Client: One tyrosine in this nanobody's first binding loop sits against five target side chains, all of them greasy. I want to know what that residue and its neighbors need. The target is the PurS subunit of phosphoribosylformylglycinamidine synthase from Propionibacteriaceae, an enzyme of purine synthesis.
Target sequence: MGFFSRSKSNKSADNNKSSQQEQVAPGQVSETDRAKRVVVNVMPKPEILDPQGKAVSASLRRLGYEGLSVRQGKRFEIEVEGEITDERLEQIRHAAETLLANTVIEKFDVTVEMA
Starting nanobody: EVQLQASGGGLVQAGGSLRLSCAASGRTRYLFYTAWFRQAPGKEREFVTAILLNLGDTSYTDSVKGRFTISRDNAKNTVYLEMNSLKPEDTAVYYCATTPTLFSEGVDREGRYDYWGQGTQVTVSS

Predicted complex (target, then binder):
């Protein structure tokens, strides 16, 4: 099974902290250089009972929607002051693991939403 | 848009070594994982190893632990797979894949990866 093993701490606050812009044309700003926010999505693990999703699924069946199964989750949109650095992303990942999700029964993902 | 170029494959005797490279170009700033998968003839593609790009944490399938080492050079946007003590059963096309999503589980699932290289052939003769 895919487990991460920690061989060395390679956390560097400066890996992607460069504010350099490699512009090849005047007035051209790459959208890849502009991050908008960080998004954390939290869902119940597949094997875990999701009472809210089960209730919605039952309601849909009563309303005549067939063949639908629903699971409910949470989306967090996190505004970050300044550049979204590797250090900031690790802080947010840690917050997701310890505060935003209960990792015994939930899974999460983290993405950087681009402008 | 991210493009991946896998290279370094070849023919090698059992017990030998190879190093594969996966070079990323394009929109690489917020990639989180790069992984290697392999597909032998007539078999399903299977997970080999992955690395969390910012922290360097690694994961390996059991059959390659102790023989394969994944590493990264973030300055070159390149991930390497050092393969030692190669066996005929390691014969496969090796694909690298990457994703801009950090996920709490499922690093070994193909569906987690958004961008894929074309693959490089590794053949291990007995």
């Amino acid at each position: 099974m895919g487990f991460f093993s920690r061989s060395k701490s390679n956390k560097s606050a400066d890996n992607n902290k460069s504010s350099q812009q490699e512009q090849v044309a005047p007035g051209q700003v790459s959208e890849t250089d502009r991050a908008k926010r960080v998004v954390v999505n939290v869902m119940p693990k597949p094997e875990i009972l999701d009472p809210q999703g089960k209730a919605v699924s039952a309601s849909l069946r009563r309303l005549g929607y067939e063949g639908l199964s629903v699971r409910q989750g949470k989306r967090f949109e996190i505004e970050v002051e300044g550049e979204i650095t590797d250090e900031r992303l690790e802080q947010i990942r840690h917050a997701a693991e310890t505060l935003l999700a209960n990792t015994v029964i939930e899974k999460f993902d983290v993405t950087v939403e681009m402008a | 848009e991210v493009q991946l170029q896998a290279s370094g494959g070849g023919l090698v005797q059992a017990g030998g070594s190879l190093r594969l490279s996966c070079a990323a170009s394009g929109r690489t700033r917020y990639l989180f994982y790069t992984a290697w998968f392999r597909q032998a003839p007539g078999k399903e593609r299977e997970f080999v190893t992955a690395i969390l790009l910012n922290l360097g944490d690694t994961s390996y399938t059991d059959s390659v632990k102790g023989r394969f080492t994944i590493s990264r050079d973030n300055a070159k946007n390149t991930v390497y797979l050092e393969m030692n003590s190669l066996k005929p059963e390691d014969t496969a096309v090796y694909y690298c894949a990457t994703t801009p999503t950090l996920f709490s589980e499922g690093v070994d699932r193909e569906g987690r990866y958004d961008y894929w290289g074309q693959g490089t052939q590794v053949t291990v003769s007995s």

Consultant: That residue is Tyr30, counting straight along the chain. It packs on the target's Ala35, Ile84, Leu89, Val112 and Met114, and its side chain hydrogen-bonds to the backbone of Ile84. Nearby, the nanobody's third loop runs along target residues 107 to 111, a strand with both charged and greasy side chains. Everything we discuss, structures and binding changes alike, is a structure prediction model's estimate, not a laboratory result.

Client: Start with three edits together: tyrosine in place of Phe32, glycine in place of Thr58 and arginine in place of Leu102.

Consultant: In the parent, Phe32 packs on the target's Leu89, and Thr58 pairs backbone to backbone with Ser5. Leu102 packs on Arg93 and Val110 and pairs with Val110's backbone. The variant is predicted to weaken binding greatly, so the parent stays. The model can't place it reliably, so there are no new contacts to read. Arginine at 102 would bring positive charge toward the target's Arg93, a plausible problem, but the three edits can't be separated.

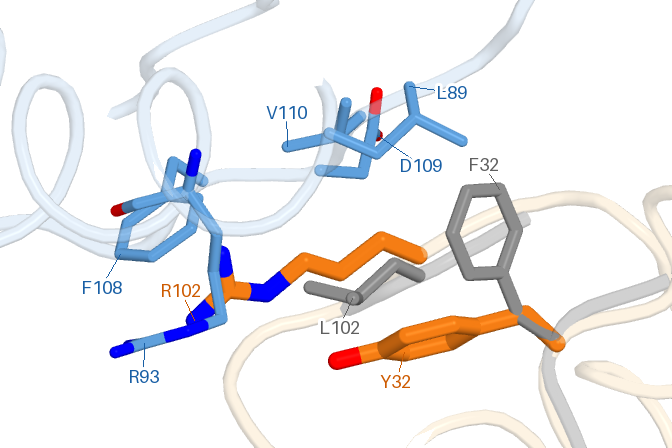
Arginine in place of Leu102 and tyrosine in place of Phe32, near target residues Leu89, Arg93, Phe108, Asp109 and Val110; old side chains are gray, new ones orange and the target's blue. Here and below, any dashes link polar atoms that lie close in one sampled model; the description keeps to bonds found in a majority of the models.

Client: What about glutamate in place of Phe32, alone?

Consultant: This removes the aromatic ring that packs on the target's Leu89. The variant is predicted to weaken binding by a large margin, and the parent is kept. Glu32 does form a salt bridge with the target's Arg93, but the binding mode shifts and Leu102 loses its packing on Val110. Probably a charged side chain is a poor substitute for a greasy ring beside Leu89.

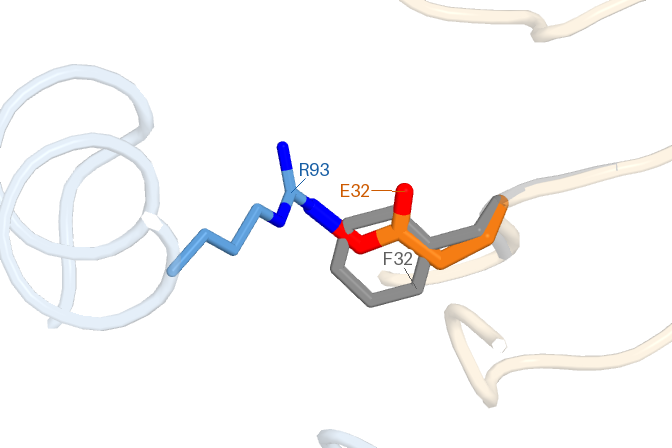
Glutamate in place of Phe32, with the target's Arg93.

Client: Now the second loop: leucine in place of Asn54 and arginine in place of Leu55.

Consultant: Asn54 packs on the target's Asp86, and Leu55 on Lys11. Together the edits are predicted to strengthen binding, and both go into the parent. The nanobody settles in a different pose. Leu54 now packs on Asp86, Leu89 and Glu90, while Arg55 forms a salt bridge with Glu90, though it also lies near the like-charged Arg93. The likely gain is greasy contact at 54 and opposite charge at 55, in unknown shares.

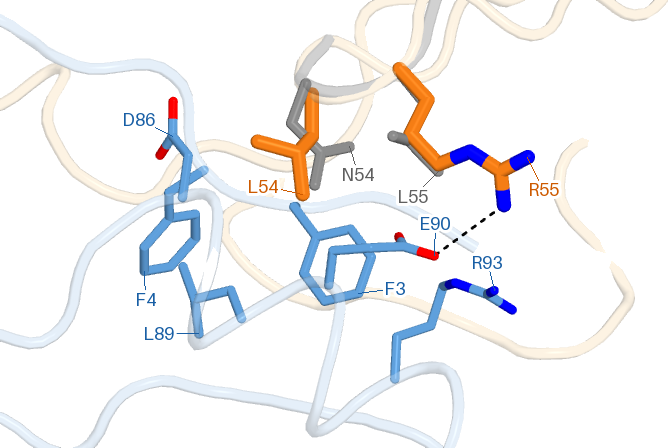
Leucine in place of Asn54 and arginine in place of Leu55, near target residues Phe3, Phe4, Asp86, Leu89, Glu90 and Arg93.

Client: Does Arg55 matter by itself? Try methionine in place of Arg55.

Consultant: Arg55 has that salt bridge with the target's Glu90 and the uneasy closeness to Arg93. The variant is predicted to leave binding about where it was, so the parent keeps Arg55. Met55 still packs on Glu90 without the salt bridge. Losing an attraction and a repulsion together may roughly cancel out.

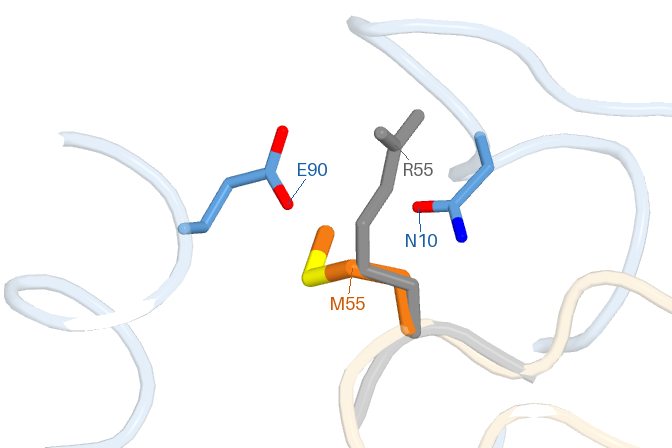
Methionine in place of Arg55, with target residues Asn10 and Glu90.

Client: Next, methionine in place of Gly26 with proline in place of Leu102.

Consultant: Gly26 has no steady contact with the target. Leu102 packs on Arg93 and Val110 and pairs with Val110's backbone. Binding is predicted to weaken greatly, and the parent is unchanged. Again the model settles on no reliable placement. Proline's ring restricts the backbone, which may upset the pairing with Val110, but the edit at 26 could contribute.

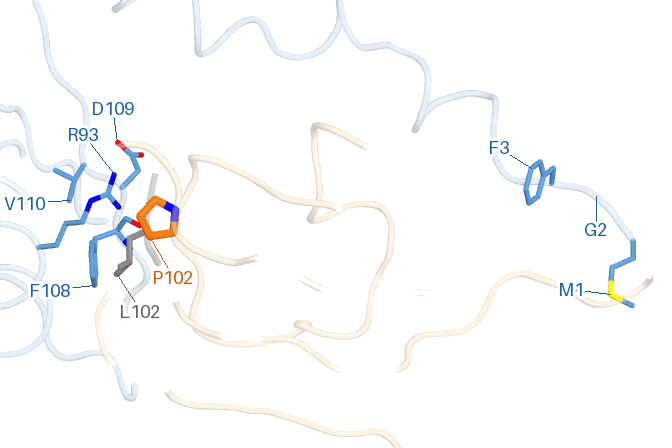
Proline in place of Leu102, near target residues Met1, Gly2, Phe3, Arg93, Phe108, Asp109 and Val110.

Client: And arginine in place of Tyr33?

Consultant: Tyr33 packed on the target's Phe4 in the starting design, but in the current parent it has no steady contact. The variant is predicted to make almost no difference to binding, so Tyr33 stays. Arg33 finds no steady partner either, and Leu54 loses its packing on Glu90. The position probably lies too far from the action to matter much.

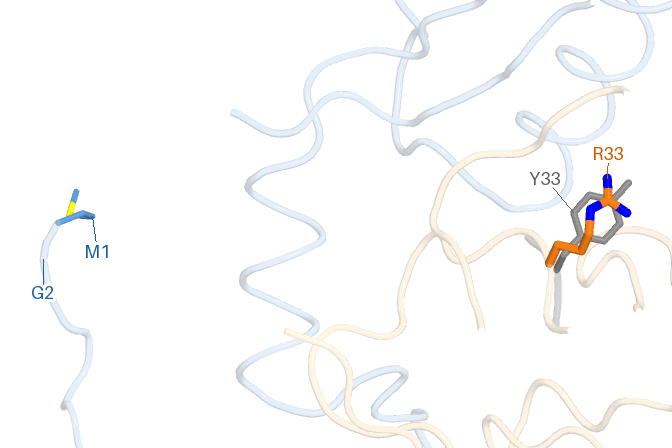
Arginine in place of Tyr33, with target residues Met1 and Gly2.

Client: Keep that edit, and add arginine in place of Leu53 and glycine in place of Thr101.

Consultant: Leu53 touches nothing steadily, while Thr101 packs on the target's Asp109 and Thr111. This variant is predicted to weaken binding severely, and the parent stands. Arg53 gains a salt bridge with Asp86, but Gly101 makes only slight contact with Val110 and Thr111, and Leu102 loses its packing on Arg93. Since the edit at 33 changes little alone, suspicion falls on the other two. Glycine's missing side chain is one candidate.

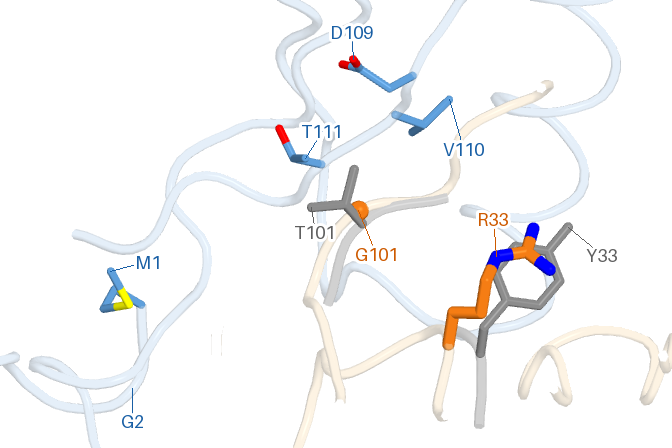
Glycine in place of Thr101 and arginine in place of Tyr33, near target residues Met1, Gly2, Asp109, Val110 and Thr111.

Client: Consider valine in place of Ser104.

Consultant: Ser104 is busy. It packs on the target's Phe108, its side chain hydrogen-bonds to Phe108's backbone, and the two backbones pair as well. The variant is predicted to weaken binding by a wide margin and isn't adopted. Val104 still packs on Phe108, but both kinds of hydrogen bond vanish. Valine's side chain has no polar group, which likely explains at least part of the loss.

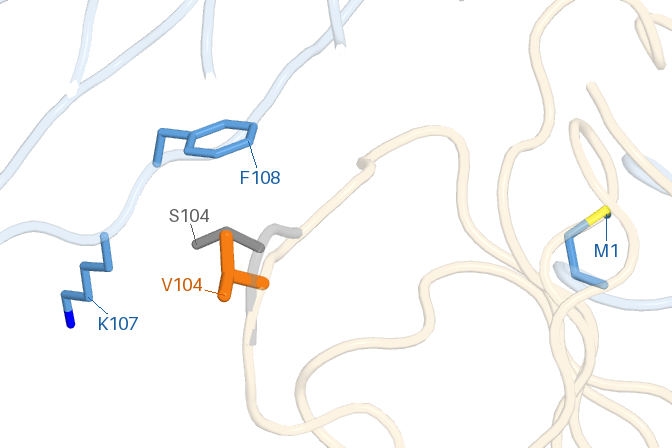
Valine in place of Ser104, with target residues Met1, Lys107 and Phe108.

Client: Next door, methionine in place of Phe103.

Consultant: Phe103 packs on the target's Asp109. The edit is predicted to strengthen binding, and Met103 joins the parent. Met103 itself only grazes Phe108 and Asp109. The clearer change is elsewhere: the nanobody's Arg112 now forms a salt bridge with Asp109. That pairing of opposite charges may be the source of the gain.

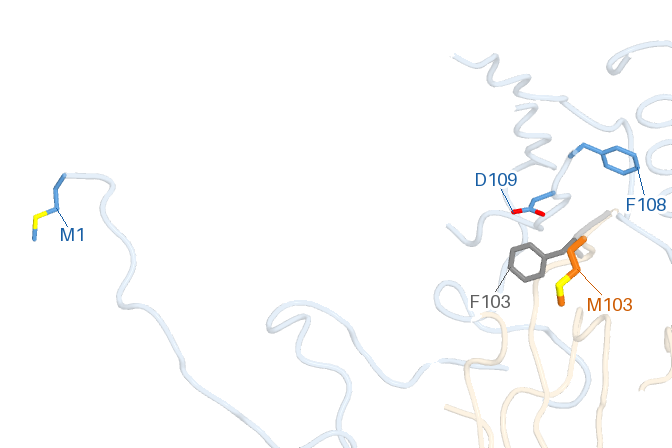
Methionine in place of Phe103, with target residues Met1, Phe108 and Asp109.

Client: Back to the first loop, with threonine in place of Arg27.

Consultant: Arg27 packs on the target's Thr32, hydrogen-bonds to its side chain and backbone, and forms a salt bridge with Asp33. The variant is predicted to weaken binding, plainly though not drastically, so Arg27 remains. Thr27 holds no steady contact, Tyr30 loses Ala35, and Phe32 loses Val112. Threonine has no charge to offer Asp33, a likely part of the cost.

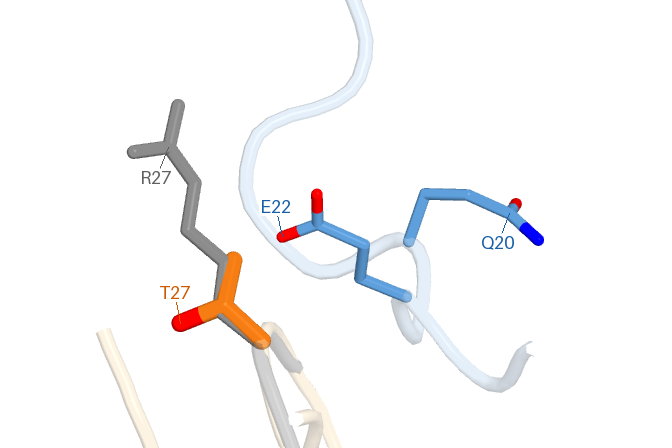
Threonine in place of Arg27, with target residues Gln20 and Glu22.

Client: Try a pair: serine in place of Thr101 and isoleucine in place of Ser104.

Consultant: Thr101 packs on the target's Asp109 and Thr111, and Ser104 has its packing and hydrogen bonds with Phe108. The pair is predicted to weaken binding greatly, leaving the parent as it is. No placement is dependable enough to describe. Isoleucine, like valine, can't replace serine's polar group, though the edit at 101 isn't tested separately.

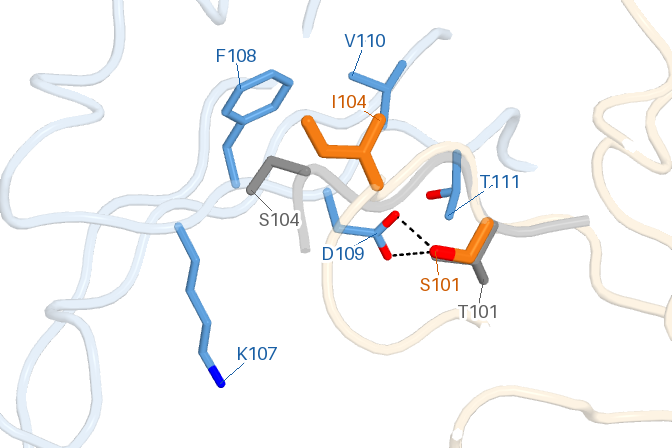
Isoleucine in place of Ser104 and serine in place of Thr101, near target residues Lys107, Phe108, Asp109, Val110 and Thr111.

Client: Now asparagine in place of Leu54, histidine in place of Pro100 and phenylalanine in place of Met103.

Consultant: Leu54 packs on the target's Asp86, Leu89 and Glu90. Pro100 lightly touches Val110 and Thr111, and Met103 does the same with Phe108 and Asp109. The trio is predicted to weaken binding greatly and is set aside. His100 gains backbone pairing with Val112 and packing on Met114, but Asn54 holds nothing steadily and Arg55 loses Glu90. Trading greasy leucine for polar asparagine near Leu89 probably hurts, though the blame may be shared.

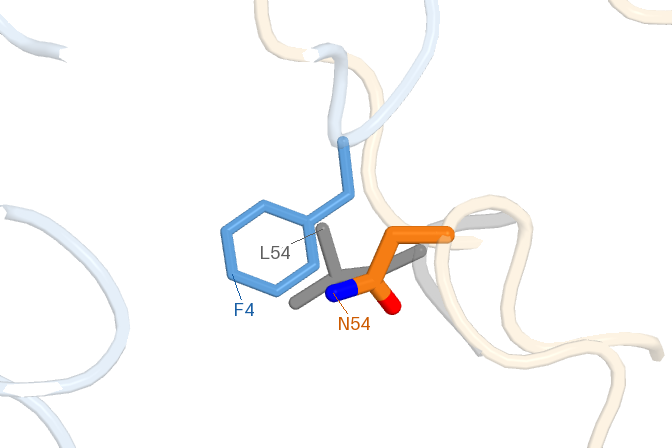
Asparagine in place of Leu54, with the target's Phe4.

Client: What of arginine in place of both Tyr30 and Ser104?

Consultant: Tyr30 still has its five greasy neighbors and the hydrogen bond to Ile84's backbone, and Ser104 its contacts with Phe108. The variant is predicted to weaken binding severely, so neither edit is kept. The model gives no trustworthy position for either arginine. A charge among the greasy residues around 30 is an unlikely fit, but the two edits can't be told apart.

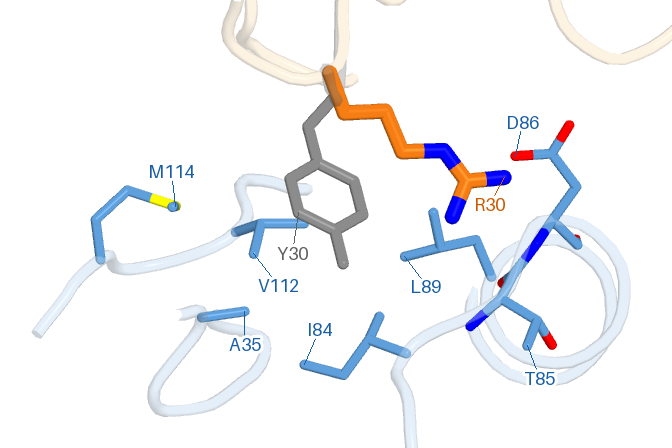
Arginine in place of Tyr30, near target residues Ala35, Ile84, Thr85, Asp86, Leu89, Val112 and Met114.

Client: A gentler edit there: tryptophan in place of Tyr30.

Consultant: The same contacts are at stake. The variant is predicted to weaken binding, clearly but less than the severe cases, and Tyr30 stays. Trp30 packs on all five of the same target residues, yet the hydrogen bond to Ile84's backbone is gone. That loss, or tryptophan's larger size, may account for the drop.

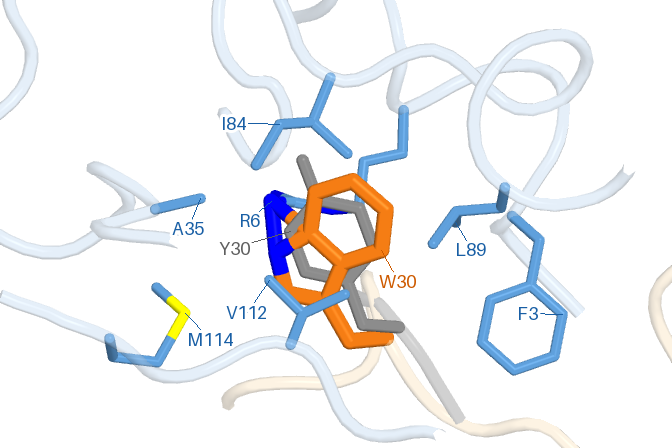
Tryptophan in place of Tyr30, near target residues Phe3, Arg6, Ala35, Ile84, Leu89, Val112 and Met114.

Client: Then glycine in place of Tyr30, histidine in place of Phe32 and isoleucine in place of Leu102.

Consultant: Besides Tyr30's contacts, this touches Phe32, which packs on the target's Leu89 and Val112, and Leu102, which packs on Arg93 and Val110 and pairs with Val110's backbone. Binding is predicted to weaken greatly, and the parent holds. Ile102 keeps every contact of Leu102. Gly30 keeps none, and His32 only skims Leu89. The lost greasy surface at 30 and 32 is the likelier cause.

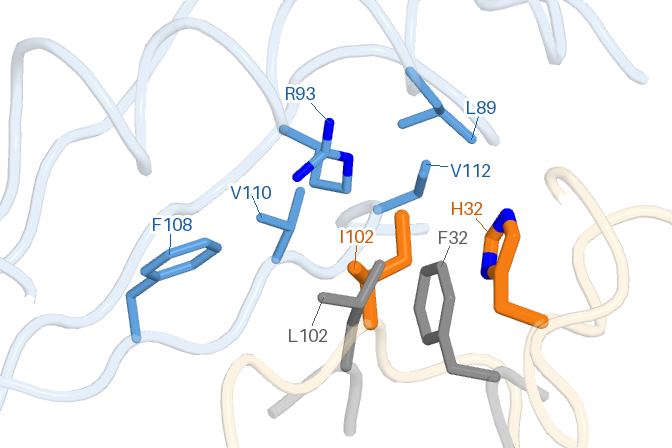
Isoleucine in place of Leu102 and histidine in place of Phe32, near target residues Leu89, Arg93, Phe108, Val110 and Val112.

Client: And histidine in place of Tyr33, histidine in place of Pro100 and leucine in place of Arg109?

Consultant: Tyr33 and Arg109 have no steady contact with the target, and Pro100 only brushes Val110 and Thr111. Together the edits are predicted to strengthen binding, and all three enter the parent. Their own contacts don't change. The one gain is the nanobody's Glu105 packing on the target's Lys45, so the contacts explain little of the improvement.

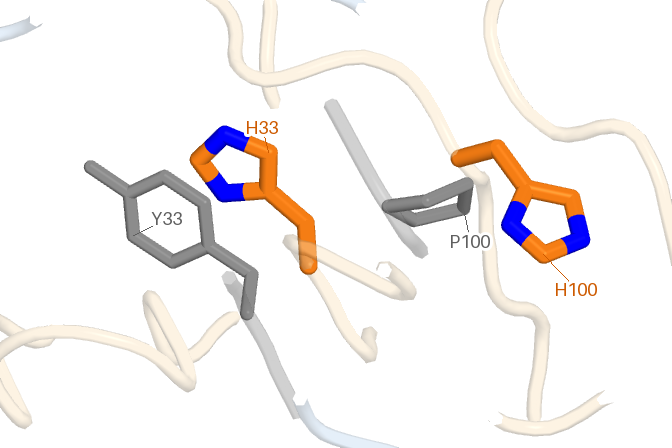
Histidine in place of Pro100 and histidine in place of Tyr33, with no target residue close enough to be drawn.

Client: Where does that leave the design?

Consultant: This parent is the best of the series, predicted to bind far more strongly than the start. It carries His33, Leu54, Arg55, His100, Met103 and Leu109. Whether it binds in reality is unknown.
Final nanobody: EVQLQASGGGLVQAGGSLRLSCAASGRTRYLFHTAWFRQAPGKEREFVTAILLLRGDTSYTDSVKGRFTISRDNAKNTVYLEMNSLKPEDTAVYYCATTHTLMSEGVDLEGRYDYWGQGTQVTVSS

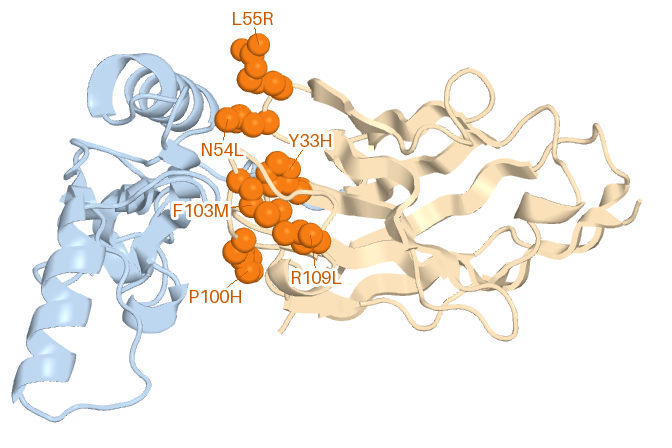
The whole final complex, with the target pale blue, the nanobody pale orange and the side chains that differ from the start shown as orange spheres.

Client: So what does this target want from a binder?

Consultant: The predictions favor a greasy, aromatic core in the first loop. At 30 they prefer tyrosine, which combines packing with a hydrogen bond to Ile84's backbone; tryptophan alone costs binding. At 32 they favor phenylalanine against Leu89 and Val112, and glutamate is a poor trade even with a new salt bridge. Arg27 also seems worth keeping, though its contacts vary between models.

In the second loop, leucine at 54 suits Leu89. Arginine at 55 can pair with Glu90, but methionine is predicted to do about as well.

In the third loop, position 104 wants a small polar side chain: valine alone is costly, and the variants with isoleucine or arginine there also fare badly. Position 102 appears to want a greasy residue that preserves the pairing with Val110, but every test there came with other edits. So did those at 101, where keeping threonine is the cautious choice. Methionine at 103 is favored over phenylalanine, perhaps because Arg112 then reaches Asp109.

Avoid putting charge into the greasy patch around Leu89, or giving up hydrogen bonds to Phe108 for more grease. Position 33 looks more forgiving, since arginine there changes little.